Student: Which surface of the target, a TonB C-terminal domain-containing protein from Lewinellaceae, does this nanobody cover?

Target: MRSLFYVLFTFFIASLSLFGQTDPILEEVDQMPLYKAVCGDGEDPKFCADRAMLQYVYSSIVYPKQAVAKEAEGMVVISFVVEKNGMISNPTIYRDQVGYGAGEEVLRIVRAMNDNNPSWKPGIHEGKPVRVEYKLPVKFKLS

Starting nanobody: EVQLVESGGGVVQPGGSLRLSCVASRITSRLLSMAWYRQTPGNQRDWLATIFRVGVTMYADSVKGRFTVSRDNAKNTVYLQMNSLRPEDTALYYCRDEVYDYWGQGTLVTVSS

Structure prediction before any mutation:
């Protein structure tokens, strides 16, 4: 009876260690993730995807009033993970040269990419969908 | 990791032209946003122009109309065409990957009579 109790405890510890694994997040892969777009025949799919992503971002962005008042300009970079299913996760401000809510505004736009069906084709590495870290640059310039 | 190498600097008379090149030698990025900066001694680096991978461009007011940024994605190269050069354009010119914050070593442009 005393030895059965120790056997059950040992099985419990081994089972718990299997639940701790997560898939790695890669930065360099055979095929980088691409923002979904309708592309013309013969068009470079990478160029088409990047154009569509930039069109979405710049048509959605609202230059923060505080940043306008301070004449603040510069680069904002948002980092996020493109998941195996094409959804994004963990959006964060990687760099914000503007301040005054500019980083948060781009963060809002990136989060909205998940509001519909997946907005991204996932990255492919060794023939399989993988998790990829993506960095999105947005330039704030008053004109 | 990206290595950026600028070239095409030199000495030119006022009113002249130069074309700078920036070649990315070991590509791990898609060069999504590339920029040109310049620096004079004792000053901060001044932003001049940005070009996105898709060819959309932005310019500082000080160079608009005289400088043109362009790119050849097949060669992983970004260019700065500088026209109507003035003595105040004398500087060390840098290429930058604006996403990963990599800088080249710079190329010197001297505009003197």
């Amino acid at each position: 009876m005393r030895s059965l109790f120790y056997v059950l405890f040992t099985f419990f510890i081994a089972s718990l260690s299997l639940f701790g694994q997560t898939d790695p997040i890669l930065e360099e892969v055979d095929q980088m993730p691409l923002y979904k777009a309708v592309c013309g025949d013969g068009e470079d799919p990478k160029f088409c995807a990047d154009r569509a992503m930039l069109q979405y971002v710049y048509s959605s962005i609202v230059y923060p009033k505080q940043a306008v008042a301070k004449e603040a300009e510069g680069m904002v970079v948002i980092s996020f993970v493109v998941e195996k299913n094409g959804m994004i996760s963990n959006p964060t401000i990687y760099r914000d040269q503007v301040g005054y809510g500019a980083g948060e505004e781009v963060l809002r736009i990136v989060r909205a990419m998940n509001d519909n069906n997946p907005s991204w084709k996932p990255g492919i590495h060794e023939g399989k969908p993988v998790r990829v870290e993506y960095k999105l640059p947005v330039k704030f310039k008053l004109s | 990791e990206v290595q950026l190498v600028e070239s095409g600097g030199g000495v030119v008379q006022p009113g002249g032209s130069l074309r700078l090149s920036c070649v990315a030698s070991r590509i791990t990025s898609r060069l999504l946003s590339m920029a040109w900066y310049r620096q004079t001694p004792g000053n901060q680096r001044d932003w001049l122009a940005t070009i996105f991978r898709v060819g959309v461009t932005m310019y500082a007011d000080s160079v608009k109309g005289r400088f043109t940024v362009s790119r050849d994605n097949a060669k992983n190269t970004v260019y700065l065409q500088m026209n109507s050069l003035r003595p105040e354009d004398t500087a060390l010119y840098y290429c930058r990957d604006e996403v990963y914050d990599y800088w080249g070593q710079g190329t010197l442009v001297t505009v003197s009579s």

Tutor: It covers a helical face bearing F47, D50, L54 and Y58, neighbouring strands bearing M75, R95, K135, P137 and K139, and loop residues E28 and K141. Numbering is sequential along each chain, not by an antibody scheme. All structures and binding outcomes here are computational estimates, and none has been measured.

Student: What does R53Y+V99Y do to the binder?

Tutor: It is predicted to be highly deleterious, leaving no reliable pose. In the parent sequence, R53 in CDR2 pairs with target D50, and V99 in CDR3 rests on target K135 and P137. Lost charge or added bulk could be responsible.

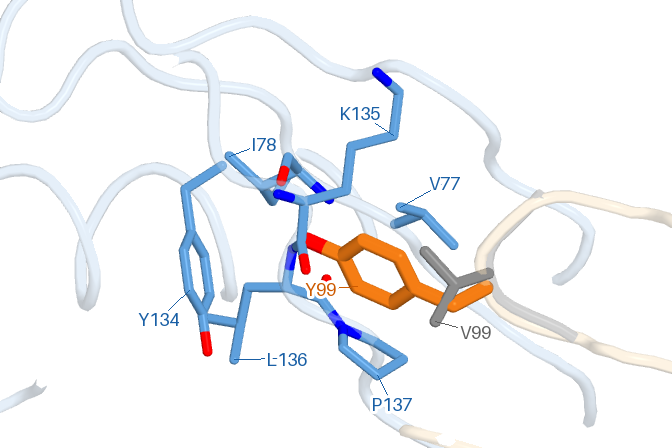
V99Y overlaid on the earlier pose near target K135 and P137, with the old side chain gray, the new orange and the target blue. Here and below, any dashes link polar atoms that lie close in one sampled model; the text counts only contacts that most of the models share.

Student: And R30I+E98Q?

Tutor: The modelled interaction gets much weaker, with no trustworthy placement. R30 in CDR1 only grazes target M32, but E98 in CDR3 touches target M75, hydrogen-bonds through backbone to R95 and forms a salt bridge with K139. Neutral glutamine cannot keep that bridge, a plausible but unisolated cause.

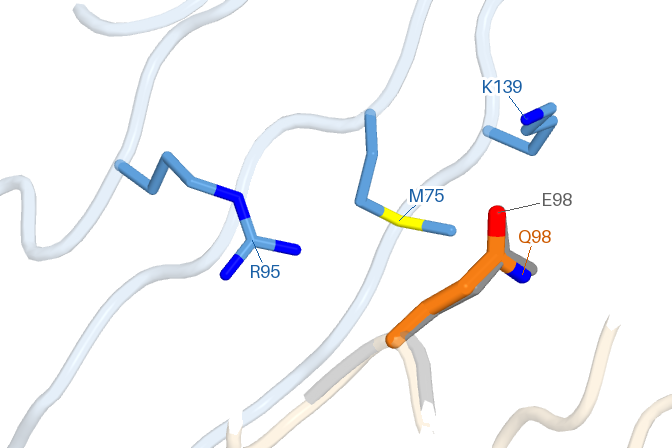
E98Q overlaid on the earlier pose beside target M75, R95 and K139.

Student: How does S29N+Y59D fare?

Tutor: The pair is predicted to be beneficial and enters the parent sequence. CDR1 position 29 goes from no steady contact to brushing target E28, while binder T28 loses its contact there. CDR2 position 59 skims target K141 before and after. Aspartate may suit that lysine's charge, but these faint contacts explain little.

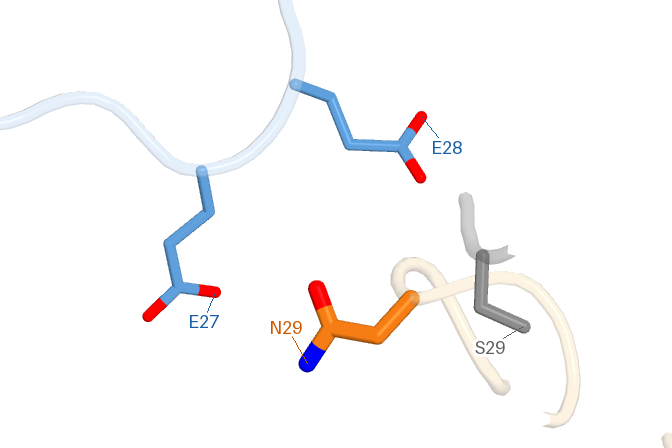
S29N near target E27 and E28.

Student: What about R30F+L32I in CDR1?

Tutor: The modelled interaction weakens. I32 sits more firmly on target P137 than leucine does, while F30 loses arginine's light touch on target E28. Removing a positive charge near that acid may matter, though the effects cannot be separated.

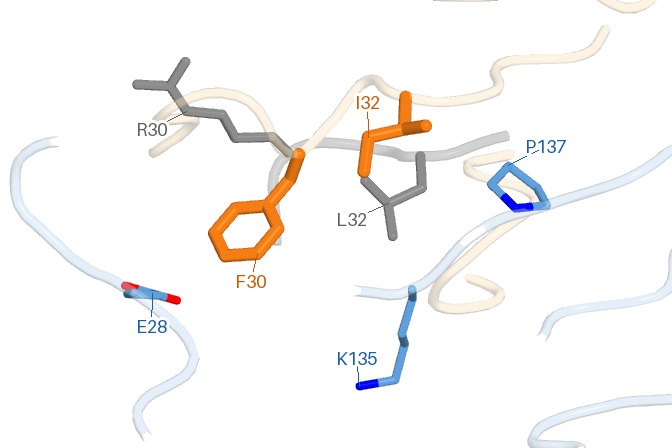
R30F and L32I with target E28, K135 and P137.

Student: What happens with R53Y alone?

Tutor: It is predicted to be helpful, and is carried forward. Arginine in this parent hardly reaches target Y134, whereas tyrosine lies against K46 and F47, probably suiting the lysine's hydrocarbon stem and the aromatic ring. Binder L32 and F52 also gain contacts with target Y134 and L54, respectively. This casts suspicion on V99Y in the earlier pair, although the parent differs.

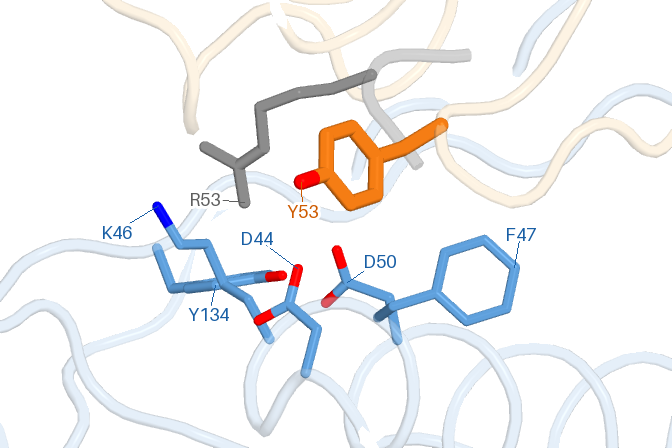
R53Y beside target K46, F47 and D50.

Student: And N29L?

Tutor: The prediction is strongly deleterious. Asparagine now nestles against target M32, but leucine merely brushes E28, and binder L32 leaves target Y134 and P137. A small polar residue may help seat CDR1 in a way leucine cannot.

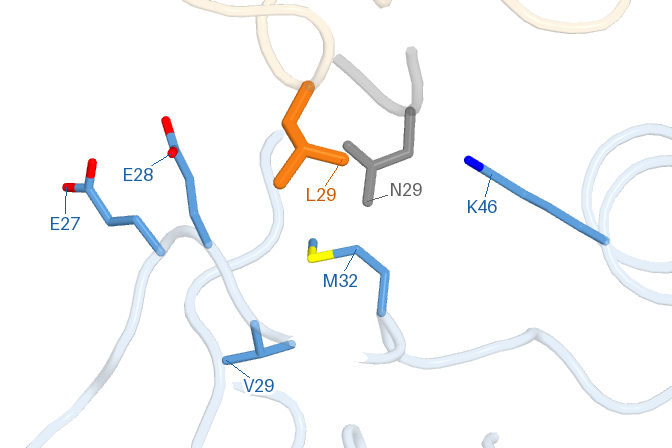
N29L near target E27, E28 and M32.

Student: What does S33P do in CDR1?

Tutor: It is predicted to be neutral, so serine stays. Proline keeps the contact with target P137 and adds M75. Binder R30 and L31 gain contacts while L32 loses its hold on target Y134 and P137, so the changes may cancel.

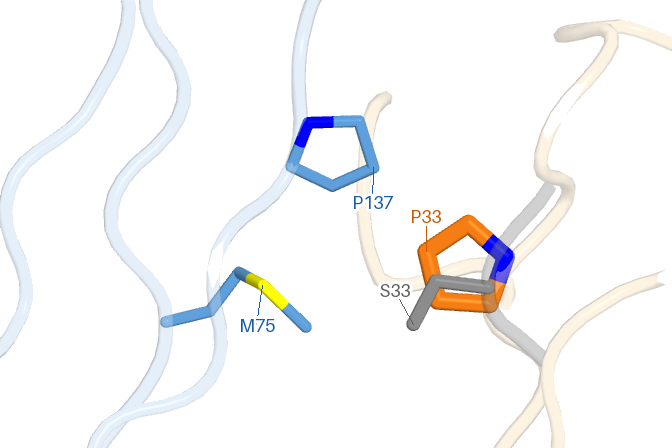
S33P beside target M75 and P137.

Student: Is Y53I+R96T any different?

Tutor: This candidate is predicted to be harmful. T96 removes CDR3's potential repulsion with target R95, but I53 gives up tyrosine's contacts with K46 and F47, and neither new residue touches the target steadily. Binder M58 also leaves target Y58, and V99 loses a backbone hydrogen bond to R95. Losing the ring may outweigh any charge relief.

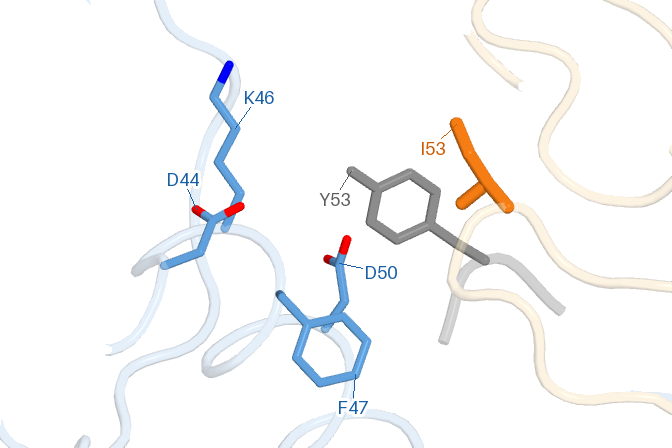
Y53I near target K46, F47 and D50.

Student: How about S33I?

Tutor: The modelled interaction becomes far weaker, without a dependable pose. Serine fits against target P137, where branched isoleucine may be too bulky.

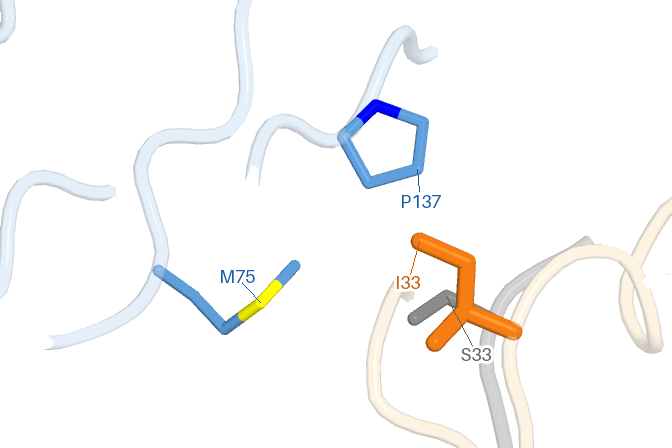
S33I with target M75 and P137.

Student: And S33W?

Tutor: It is predicted to be very harmful too, and the binder's placement is uncertain. Since serine and proline both fit against target P137, that spot seems to accept only compact side chains.

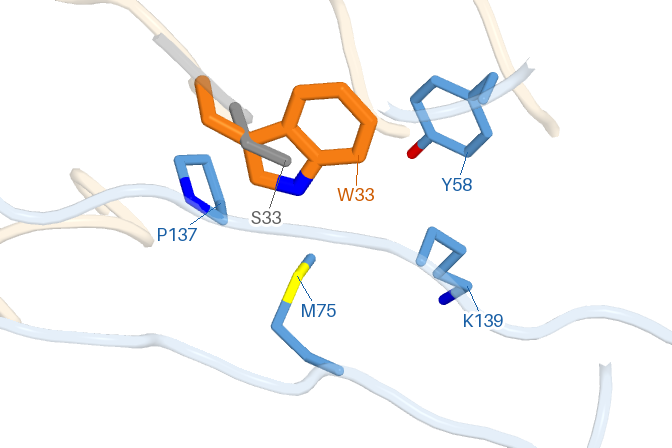
S33W among target Y58, M75, P137 and K139.

Student: What comes of R30Q+V54Q?

Tutor: The modelled interaction weakens sharply, and the pose shifts. R30 in this parent hydrogen-bonds to target E27's backbone and pairs with E28, while Q30 only skims E27 and K135. In CDR2, V54 lies on target F47, D50 and R51; Q54 keeps D50 and hydrogen-bonds to K46 and Y134. Binder D61 loses its salt bridge with target K141. The new hydrogen bonds apparently cannot repay these losses.

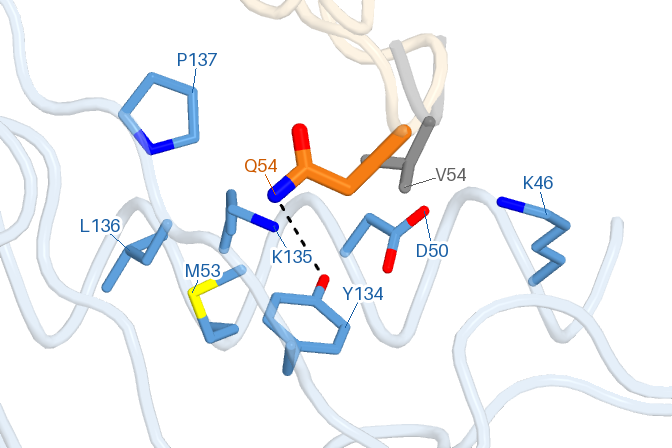
V54Q near target K46, D50 and Y134, with the old binder overlaid on the new pose.

Student: What about I27L in CDR1?

Tutor: It is predicted to be harmless, but is not kept. Leucine touches target E28 more lightly than isoleucine, suggesting that this contact contributes little.

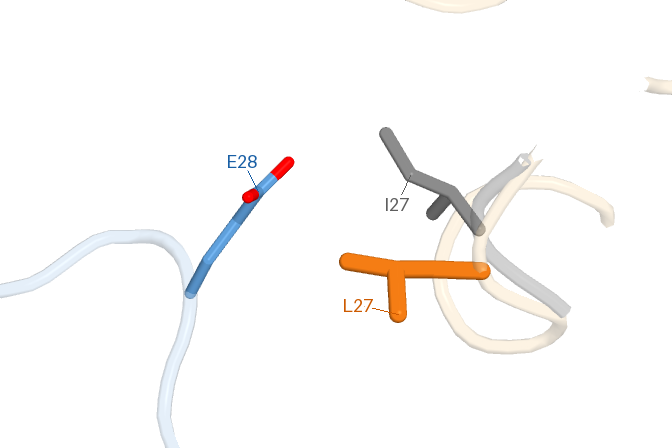
I27L beside target E28.

Student: And V99T?

Tutor: The modelled interaction gets stronger, so T99 joins the parent sequence. Threonine keeps valine's contacts with target K135 and P137, though the backbone hydrogen bond to R95 is absent from this model. A similarly sized but more polar residue may suit these charged surroundings; the contacts themselves don't explain the gain.

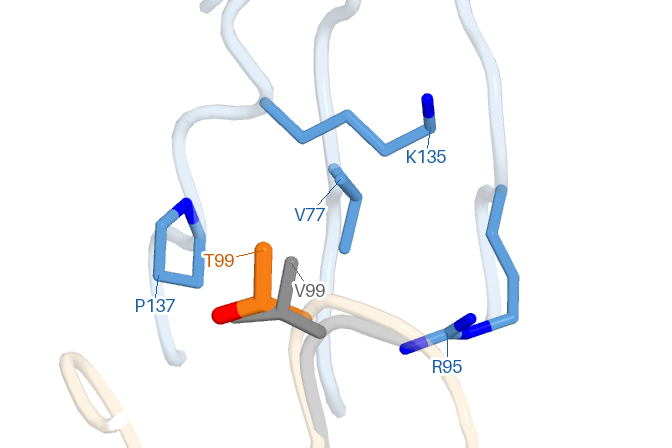
V99T among target V77, R95, K135 and P137.

Student: How does L32R+T99W turn out?

Tutor: A large deleterious effect is predicted, with no credible pose. The parent's L32 touches target D50 and P137, and T99 touches K135 and P137. Both replacements add bulk around that proline, and either could dislodge the binder. Both candidates with an aromatic at 99 fare badly, but neither isolates it.

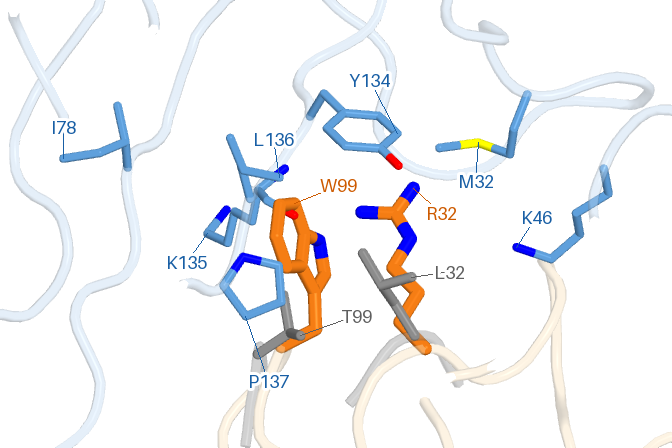
T99W and L32R overlaid on the earlier pose near target Y134, K135 and P137.

Student: What about T28K+Y100N?

Tutor: Together they are predicted to be beneficial, and both are kept. K28 in CDR1 touches target E28 as threonine does, now with a complementary charge. In CDR3, tyrosine's contact with target K135 gives way to asparagine lightly brushing Y94, R95 and K135. Binder N29 gains a hydrogen bond to target E27's backbone, while R30 trades its E28 salt bridge for one with D50 and leans on K46. This rearrangement may help, but neither replacement can take sole credit.

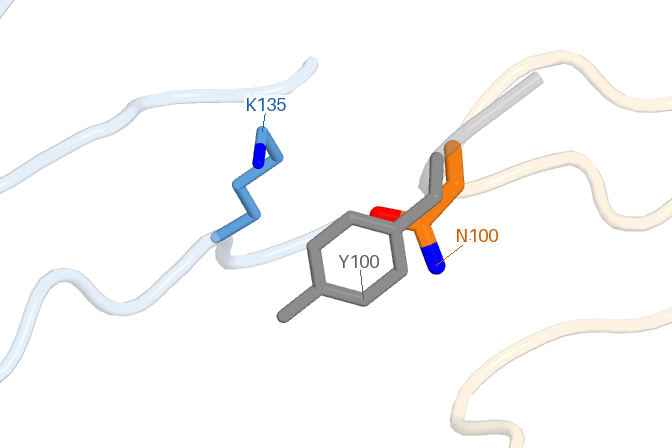
Y100N beside target K135.

Student: And R30Y?

Tutor: It is predicted to be harmful. Tyrosine still lies against target K46, but swaps the D50 salt bridge for packing and a hydrogen bond. Binder T99 also loses the backbone hydrogen bond to target R95 that this parent shows. The charge pair seems preferable.

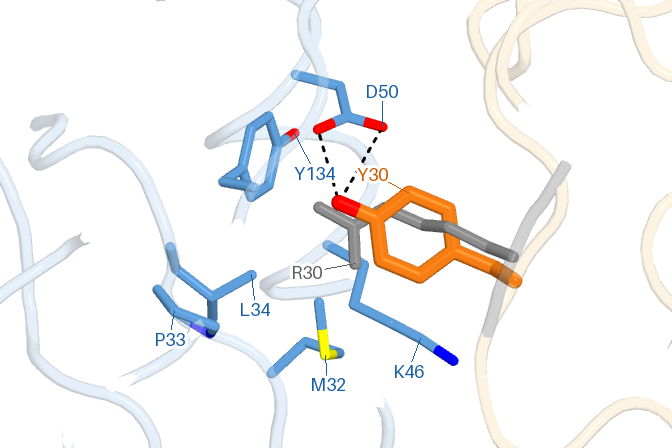
R30Y near target K46, D50 and Y134.

Student: Which design is best overall?

Tutor: The one carrying T28K+S29N+R53Y+Y59D+V99T+Y100N. Its modelled interaction is much stronger than the starting design's, and its interface is confidently predicted.

Final nanobody: EVQLVESGGGVVQPGGSLRLSCVASRIKNRLLSMAWYRQTPGNQRDWLATIFYVGVTMDADSVKGRFTVSRDNAKNTVYLQMNSLRPEDTALYYCRDETNDYWGQGTLVTVSS

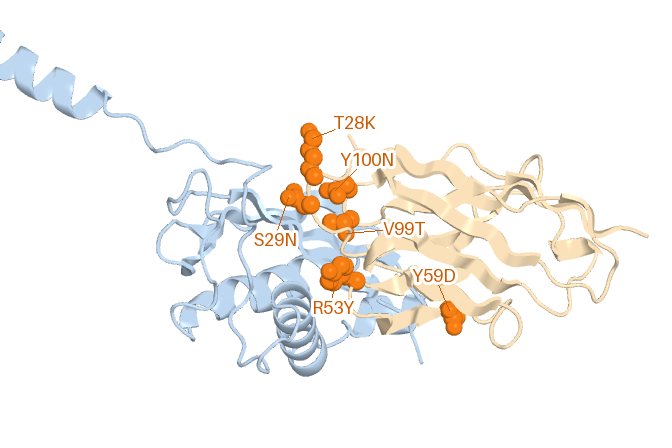
The final complex, with the target pale blue, the binder pale orange and side chains differing from the start as orange spheres.

Student: So what does this target want from a binder?

Tutor: On the helix, the predictions favor an aromatic at binder 53 against target K46 and F47, with a positive R30 pairing with D50. Hydrophobic F52, V54 and M58 cover target L54, F47 and Y58, respectively, and small, polar N29 meets the E27 and M32 loop.

Around target P137, they favor leucine at binder 32, a compact residue at 33 and threonine at 99. Acidic binder E98 and D61 pair with target K139 and K141, though neither is tested alone.

The predictions argue against large side chains at 33, leucine at 29 and losing the charge at 30. Less certainly, because those replacements come in pairs, they discourage aromatics at 99, arginine at 32 and glutamine at 54 or 98.